# Mutating an antibody against a restriction-modification specificity protein

The target is a Type I restriction modification DNA specificity domain-containing protein from Bacteroidota.

Target (residues unprefixed): MKIKTHQINKEYTGEYFFILSKGNNAGKPLAQPCANCFVLLADDARQKEDLFWLCFGLWQGGFFLPFLCGSVIPFIHLGDLRKIISQAGEKVAQKPEPFAQAVQLLNRLSAHQENIKAQLKLIQEAKRALMHKLLK

Starting Fv (heavy chain H: and light chain L:, each numbered sequentially): VH: EVQLVESGGGLVQPGGSLRLSCAASGFSIFMYTMNWVRQAPGKGLEWVGQIKSIPDDYTTHYAESVKGRFTISRDDSKNSLYLQMNSLKTEDTAVYYCARLITIGSPSDYWGQGTTVTVSS VL: DIVMTQTPLSLSVTPGQPASISCKSSQSLVNSDGINLLNWVLQKPGQSPQRLIYEASNRSSGVPDRFSGSGSGTDFTLKISRVEAEDVGVYYCMQSLDLYTFGQGTKLEIK

Predicted complex (target, then binder):
Amino acid sequence: MKIKTHQINKEYTGEYFFILSKGNNAGKPLAQPCANCFVLLADDARQKEDLFWLCFGLWQGGFFLPFLCGSVIPFIHLGDLRKIISQAGEKVAQKPEPFAQAVQLLNRLSAHQENIKAQLKLIQEAKRALMHKLLK
Amino acid sequence: EVQLVESGGGLVQPGGSLRLSCAASGFSIFMYTMNWVRQAPGKGLEWVGQIKSIPDDYTTHYAESVKGRFTISRDDSKNSLYLQMNSLKTEDTAVYYCARLITIGSPSDYWGQGTTVTVSS
Amino acid sequence: DIVMTQTPLSLSVTPGQPASISCKSSQSLVNSDGINLLNWVLQKPGQSPQRLIYEASNRSSGVPDRFSGSGSGTDFTLKISRVEAEDVGVYYCMQSLDLYTFGQGTKLEIK
Repeated sequence: MKIKTHQINKEYTGEYFFILSKGNNAGKPLAQPCANCFVLLADDARQKEDLFWLCFGLWQGGFFLPFLCGSVIPFIHLGDLRKIISQAGEKVAQKPEPFAQAVQLLNRLSAHQENIKAQLKLIQEAKRALMHKLLK
Repeated sequence: EVQLVESGGGLVQPGGSLRLSCAASGFSIFMYTMNWVRQAPGKGLEWVGQIKSIPDDYTTHYAESVKGRFTISRDDSKNSLYLQMNSLKTEDTAVYYCARLITIGSPSDYWGQGTTVTVSS
Repeated sequence: DIVMTQTPLSLSVTPGQPASISCKSSQSLVNSDGINLLNWVLQKPGQSPQRLIYEASNRSSGVPDRFSGSGSGTDFTLKISRVEAEDVGVYYCMQSLDLYTFGQGTKLEIK
């Protein structure tokens, strides 16, 4: 696999995805390019899926946070990103079943998190509606 | 070969409910925004809604005409997309397509063959 | 919401003659990178839609060079330099800047 800085309007062939390079969410994997992203070029579709989940897990787990630079708008250097993903990739390659189980759990936890967000929103709306009704 | 296959269409009375499914093969939907598009008989294409991928927290968006009545969901482990349609109206009668629509960095789009929903008394 | 307006809604063309379809949007389709997010889609009789043109002027793979897209901002045009019998169908413009919106469609027929 290769990771490069994305150039505006550059087109790629084969299997690839993008990784956000700036902001507090630097390292977030993306299906679409943006002005501030890297491109990860995978060897095949299976590697793309595995690396996308790995990158997602690393981002959610805060593994990129210690490497964020800059005083106003954080960013991650391409070299640090490459090292983090490569080292993690080597570790998960030694543990294919535990990694597959972690991916399934990340999917379930993310779905559960969305349910909790929806419940929080409903509770906030209920509190608002109660006071509006009372003070009518 | 990339395929999107819709199912679950049929005849339903106004006020009823129906659940459509879309099975994808030849690619994994897990990182892509997925869409529903419909076409009423003799009419043009109308975008119904979308569901984003897991990094965007599966956020959904809907056309105003279906908001509050339709719910899009996905199951990436089954490579499948769903459309729950509630409080159906006669104007919801259409062929429903599952699609991965064009975005920057994704120069291909994919469309299913469609499934027919008929809402009539 | 972005409104897409196509003209004409129906077009009858003698084979070998040119055809032109206009699409106008209620607001600019240029994104922050200067890219026009306007697409052209063809639905042939009895088939699912397929994309012809993306980013206003780029032909999709396998699309003949007799199809060309042009325009920017709010005004876009699809041209077919020499219409063939296989070009029959309904042509839609579709914006992809803010969600997705289709034009009404233009039915192309051979006279």

Every structure here, and every verdict on binding, is computed rather than measured.

## H:Y58W + L:D33L

Does this pair improve recognition of the target?

Result: Yes, predicted recognition improves, and this mutant becomes the incumbent, the design to beat. H:W58 trades tyrosine's hydrogen bond to N107 for packing against helix residues S110, A111 and E114. L:L33 keeps the I8 contact and adds C34 and A35. Broader packing may help, but the pose also shifts, and neither mutation earns sole credit.

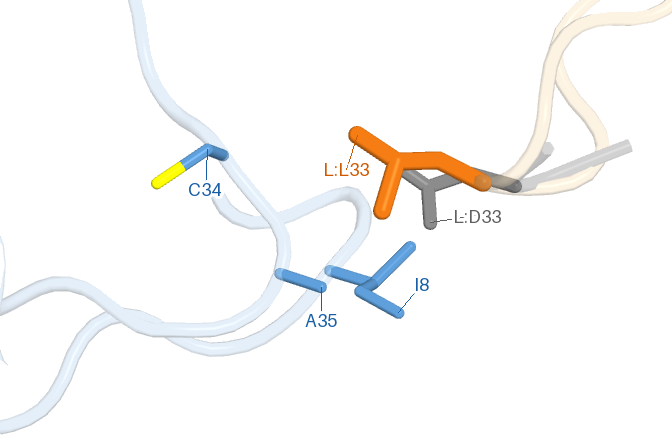
L:D33L beside I8, C34 and A35, with the old side chain gray, the new orange and target residues blue. The close-ups each come from a single predicted structure, whose polar contacts are dashed; the text follows the consensus of the predictions, so the two can differ.

## H:D57E + H:W58Y

How would these mutations change engagement?

Result: They greatly weaken modelled engagement. H:E57, like aspartate, forms a salt bridge with K117 while sitting near negatively charged E114. H:Y58 touches E114 but loses S110 and A111, so packing shrinks while the likely repulsion remains.

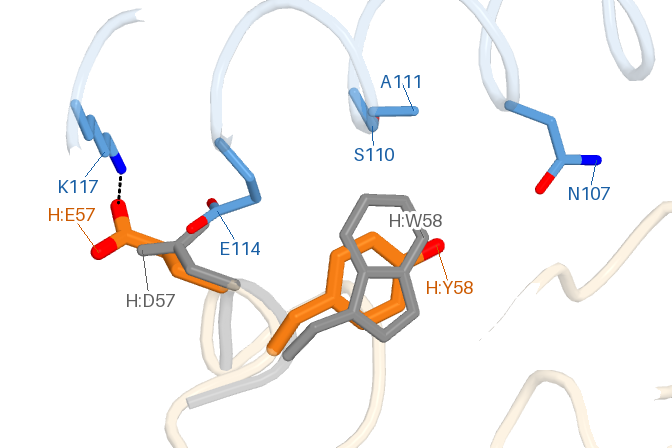
H:D57E and H:W58Y near S110, A111, E114 and K117.

## H:Y32T + H:D57N

What does this pair do to the strength of the complex?

Result: It is predicted to weaken it sharply. No reliable pose emerges, so the new contacts are unknown. Threonine may be too short to replace H:Y32's packing on A31 and hydrogen bond to K48, and neutral H:N57 cannot keep the K117 salt bridge.

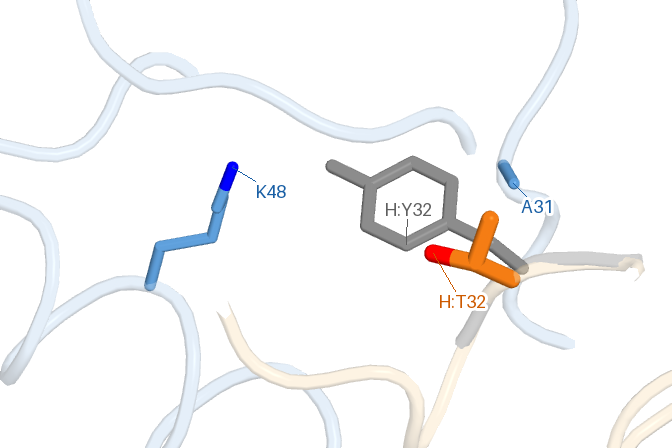
H:Y32T overlaid on the incumbent's pose, beside A31 and K48.

## H:P55E + H:P107G

Does this mutant hold the target more tightly?

Result: Seemingly not; its predicted grip loosens greatly, and its placement is uncertain. H:P55 nestles against K28, F52 and F56, a largely aromatic patch that may disfavor glutamate. H:P107 only grazes Y16, though glycine could make CDR-H3 floppier.

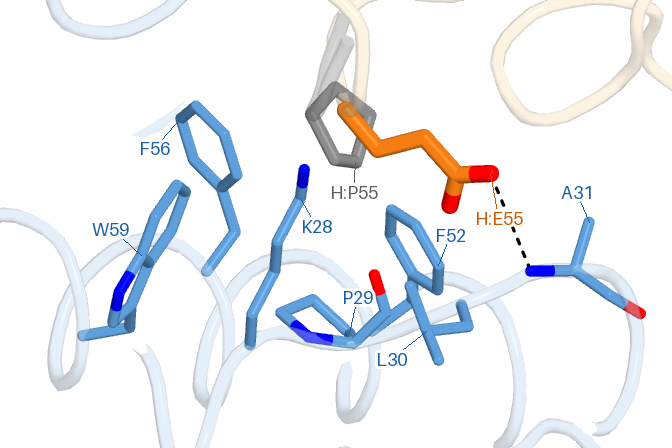
H:P55E near K28, F52 and F56.

## H:S28H + H:D57Y

Is this mutant predicted to improve on the incumbent?

Result: No, it is a large step backward. The mutations replace H:S28, which hydrogen-bonds to E49, and H:D57, which pairs with K117. Bulky rings might crowd either site, but there is no trustworthy pose to check.

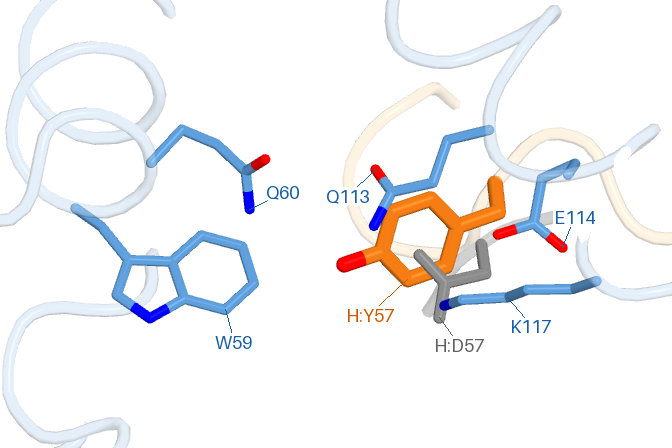
H:D57Y near W59, E114 and K117.

## H:W58Y + L:L33E

Do these mutations confer better recognition?

Result: No, predicted recognition worsens. H:Y58 recovers the N107 hydrogen bond but surrenders tryptophan's helix packing. L:E33 keeps I8 and hydrogen-bonds to the A35 backbone, losing packing on C34 and A35. The new bonds apparently do not repay those losses.

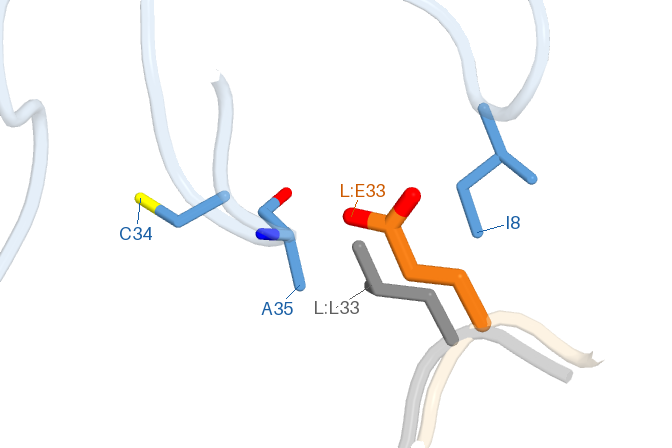
L:L33E beside I8, C34 and A35.

## H:D57N + H:I104L

How would this pair alter engagement?

Result: Modelled engagement is about unchanged, and the incumbent stays. H:N57 sheds both the K117 salt bridge and the charge conflict with E114, which may cancel out. H:L104 keeps P33 and adds Y16. Unless leucine is compensating, this points to H:Y32T as the main problem in the earlier H:D57N mutant.

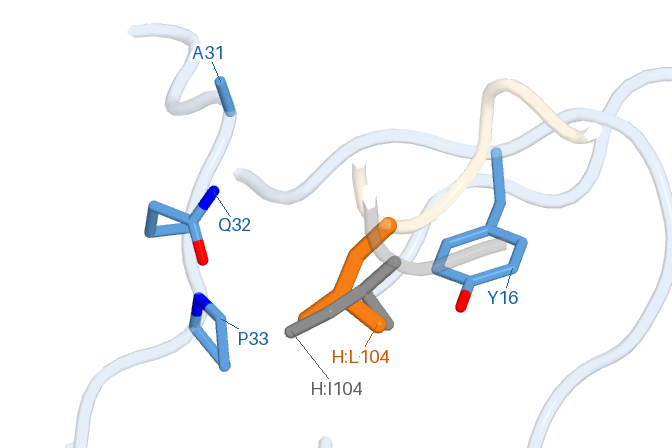
H:I104L near Y16 and P33, with the incumbent overlaid on the mutant's pose.

## H:D57S + L:N58K

What happens to the strength of the complex?

Result: It rises greatly in the prediction, making this the incumbent. H:S57 gives up K117 but hydrogen-bonds to E114, where aspartate faced a like charge. L:K58 packs against E11 and forms a salt bridge with it, whereas asparagine hardly reached it. Both mutations plausibly suit their acidic neighbors, though their contributions cannot be separated.

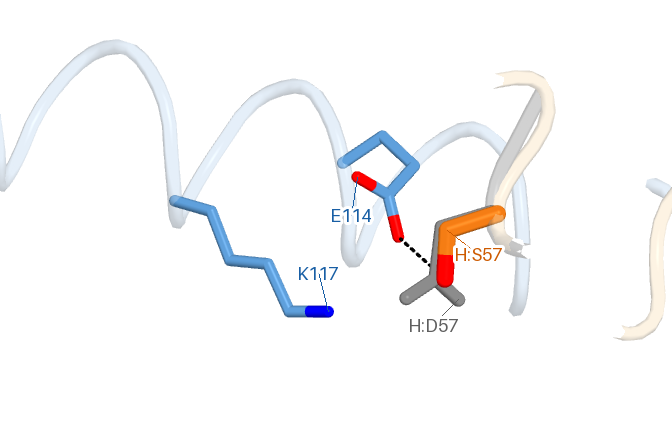
H:D57S beside E114 and K117.

## H:W58N + H:I104Q

Does this mutant take a firmer hold?

Result: Seemingly not; its computed grip is far looser, with no dependable pose. H:W58 covers S110, A111 and E114, while H:I104 rests on P33. Polar amides probably replace these hydrophobic surfaces poorly.

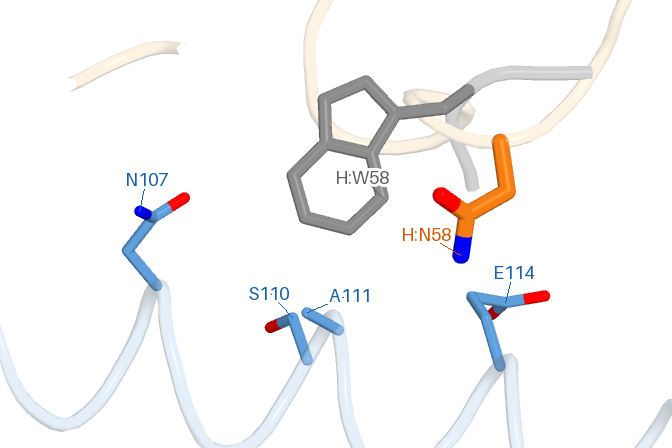
H:W58N overlaid on the incumbent's pose, near S110, A111 and E114.

## H:F30M + H:I104S

Is this pair expected to beat the incumbent?

Result: No, it is a step backward. H:M30 retains F52 and W53 but loses phenylalanine's contact with E49. H:S104 swaps packing on P33 for a hydrogen bond to Q32. Reduced packing at either site could be responsible.

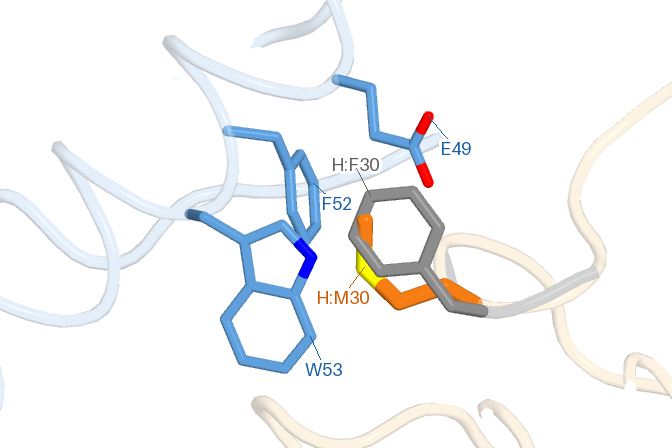
H:F30M beside E49, F52 and W53.

## H:D56E + H:S57D

Does this mutant recognize the target better?

Result: No, predicted recognition worsens. H:E56 preserves the salt bridge with K28. H:D57 regains K117 but replaces serine's hydrogen bond to E114 with a like charge, and H:W58 loses its E114 contact. An acid here seems to cost more than it earns, although the longer H:E56 may contribute.

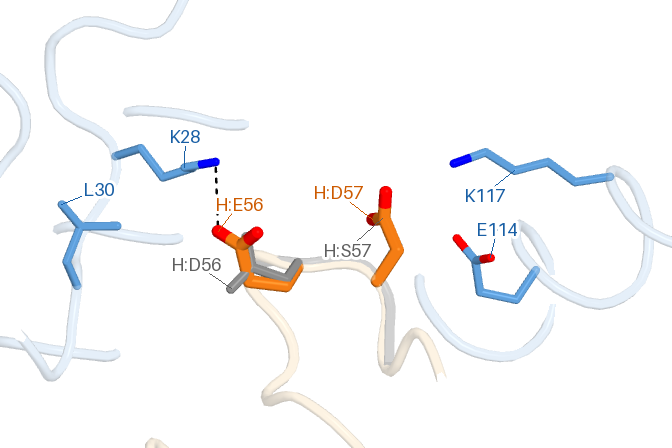
H:D56E and H:S57D near K28, E114 and K117.

## H:I102L + L:L33I

How would swapping these isomers affect engagement?

Result: Predicted engagement stays similar, so the incumbent remains. H:L102 lies against Q32 just as isoleucine did. L:I33 keeps A35 but loses P33 and C34, perhaps offset by a new backbone hydrogen bond between H:T103 and Q32.

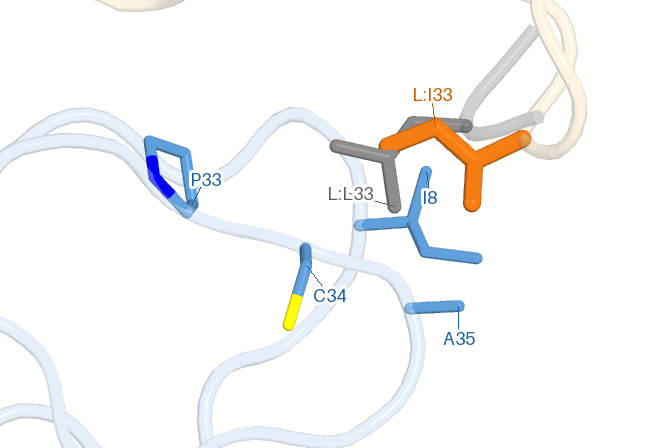
L:L33I near I8, P33, C34 and A35.

## H:P55M + L:L33E

What do these mutations do to the complex?

Result: They weaken it in the model. H:M55 keeps F52 and makes a backbone hydrogen bond to K28, but its packing moves from K28 to P29. L:E33 bonds to the A35 backbone while losing P33, and L:K58 stops packing against E11. These mixed exchanges reveal no single cause.

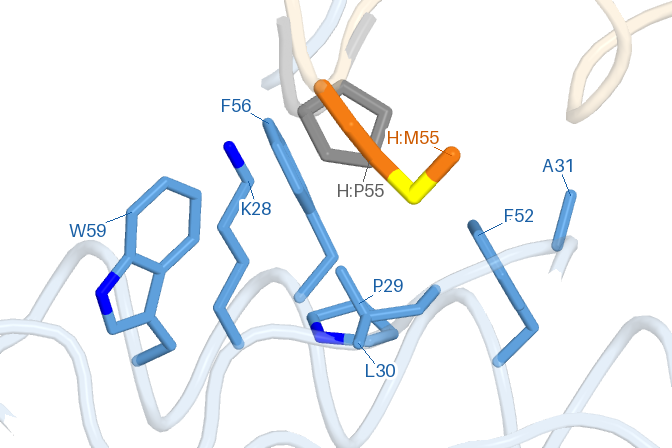
H:P55M near K28, P29 and F52.

## H:I29F + L:L33D

Does this mutant grip more tightly?

Result: Seemingly yes; predicted binding improves, and it becomes the incumbent. L:D33, the starting residue, now touches I8, C34 and A35 and hydrogen-bonds to the A35 backbone, giving up leucine's P33 contact. Neither H:I29 nor H:F29 contacts the target steadily, so any effect there is probably indirect.

Elsewhere, H:S28 gains packing on E49 and L:Y54 on E11, while H:Y32 loses its K48 hydrogen bond and L:K58 its E11 packing. The contacts do not settle which mutation helps.

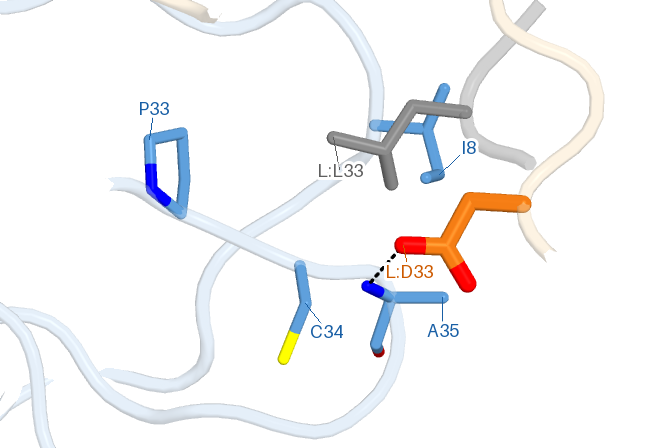
L:L33D near I8, P33, C34 and A35.

## H:S28K + H:G105K

Are two lysines predicted to be an improvement?

Result: No, they are a major step backward, leaving the pose unresolved. H:S28 hydrogen-bonds to K48 and E49, and a lysine there might be repelled by K48. H:G105 skims E11, Y16 and P33, possibly leaving little room for a long side chain.

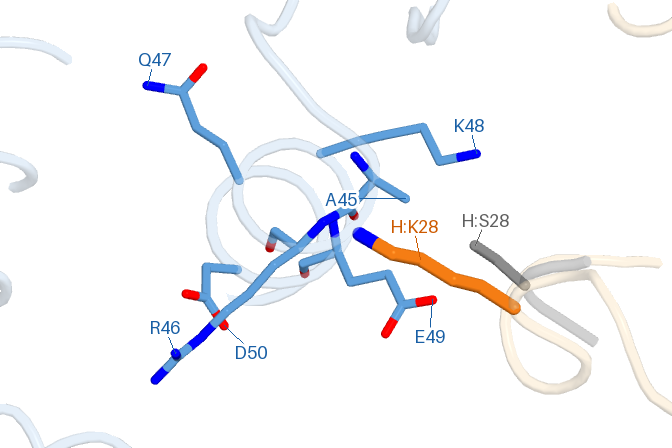
H:S28K overlaid on the incumbent's pose, near K48 and E49.

## H:M31W + H:P107I

Does this pair bring better recognition?

Result: No, predicted recognition is far worse, and no convincing pose appears. Flexible H:M31 fits against K48 and F52, where rigid tryptophan may be too large. H:P107 has no stable target contact, but replacing it could reshape CDR-H3.

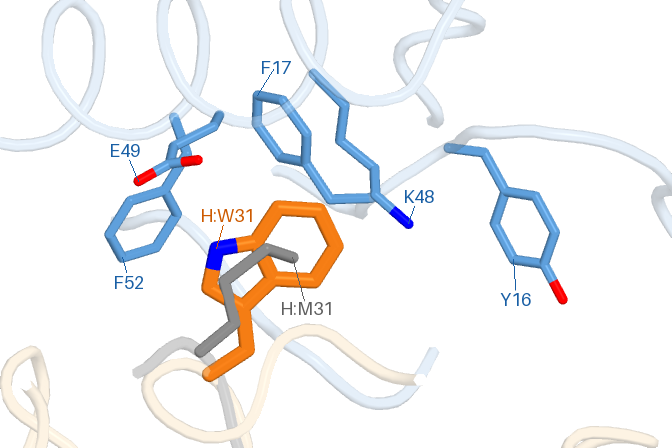
H:M31W near F17, K48 and F52.

## What this target wants from a binder

The best design carries H:I29F + H:D57S + H:Y58W + L:N58K and is predicted, with a confidently modelled interface, to bind far better than the start.

Its sequence: VH: EVQLVESGGGLVQPGGSLRLSCAASGFSFFMYTMNWVRQAPGKGLEWVGQIKSIPDSWTTHYAESVKGRFTISRDDSKNSLYLQMNSLKTEDTAVYYCARLITIGSPSDYWGQGTTVTVSS VL: DIVMTQTPLSLSVTPGQPASISCKSSQSLVNSDGINLLNWVLQKPGQSPQRLIYEASKRSSGVPDRFSGSGSGTDFTLKISRVEAEDVGVYYCMQSLDLYTFGQGTKLEIK

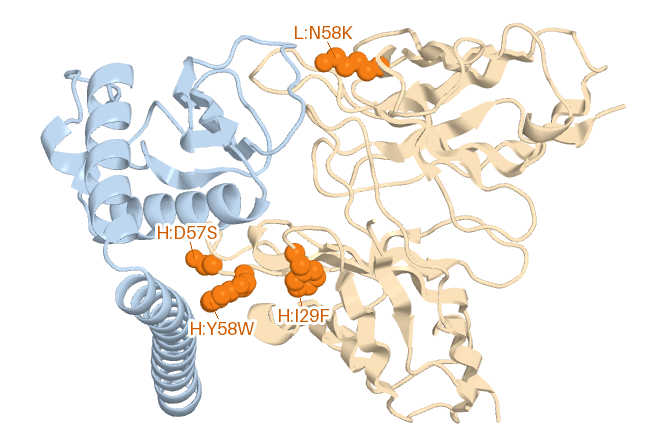
The whole final complex, with the target pale blue, the binder pale orange and side chains that differ from the start as orange spheres.

Because mutations come in pairs, preferences at single positions are inferences. The predictions favor hydrophobic cover for the helical patch of F52, W53 and F56, supplied by H:F30, H:M31, H:I54 and H:P55. They also favor a broad ring at H:58 against S110, A111 and E114, tyrosine at H:32 beside A31, and isoleucine or leucine at H:102 and H:104 against Q32 and P33.

Around that packing, the favored polar residues complement their neighbors: aspartate at H:56 for K28, lysine at L:58 and tyrosine at L:54 for E11, and small hydrogen-bonding serines at H:28 and H:57 for E49 and E114. L:33 is more permissive, with both leucine and aspartate appearing in improved designs.

The predictions argue against an acid at H:57, glutamate at L:33, smaller residues at H:58, polar ones at H:104, extra bulk at H:28, H:31 or H:105, and replacing the prolines at H:55 or H:107.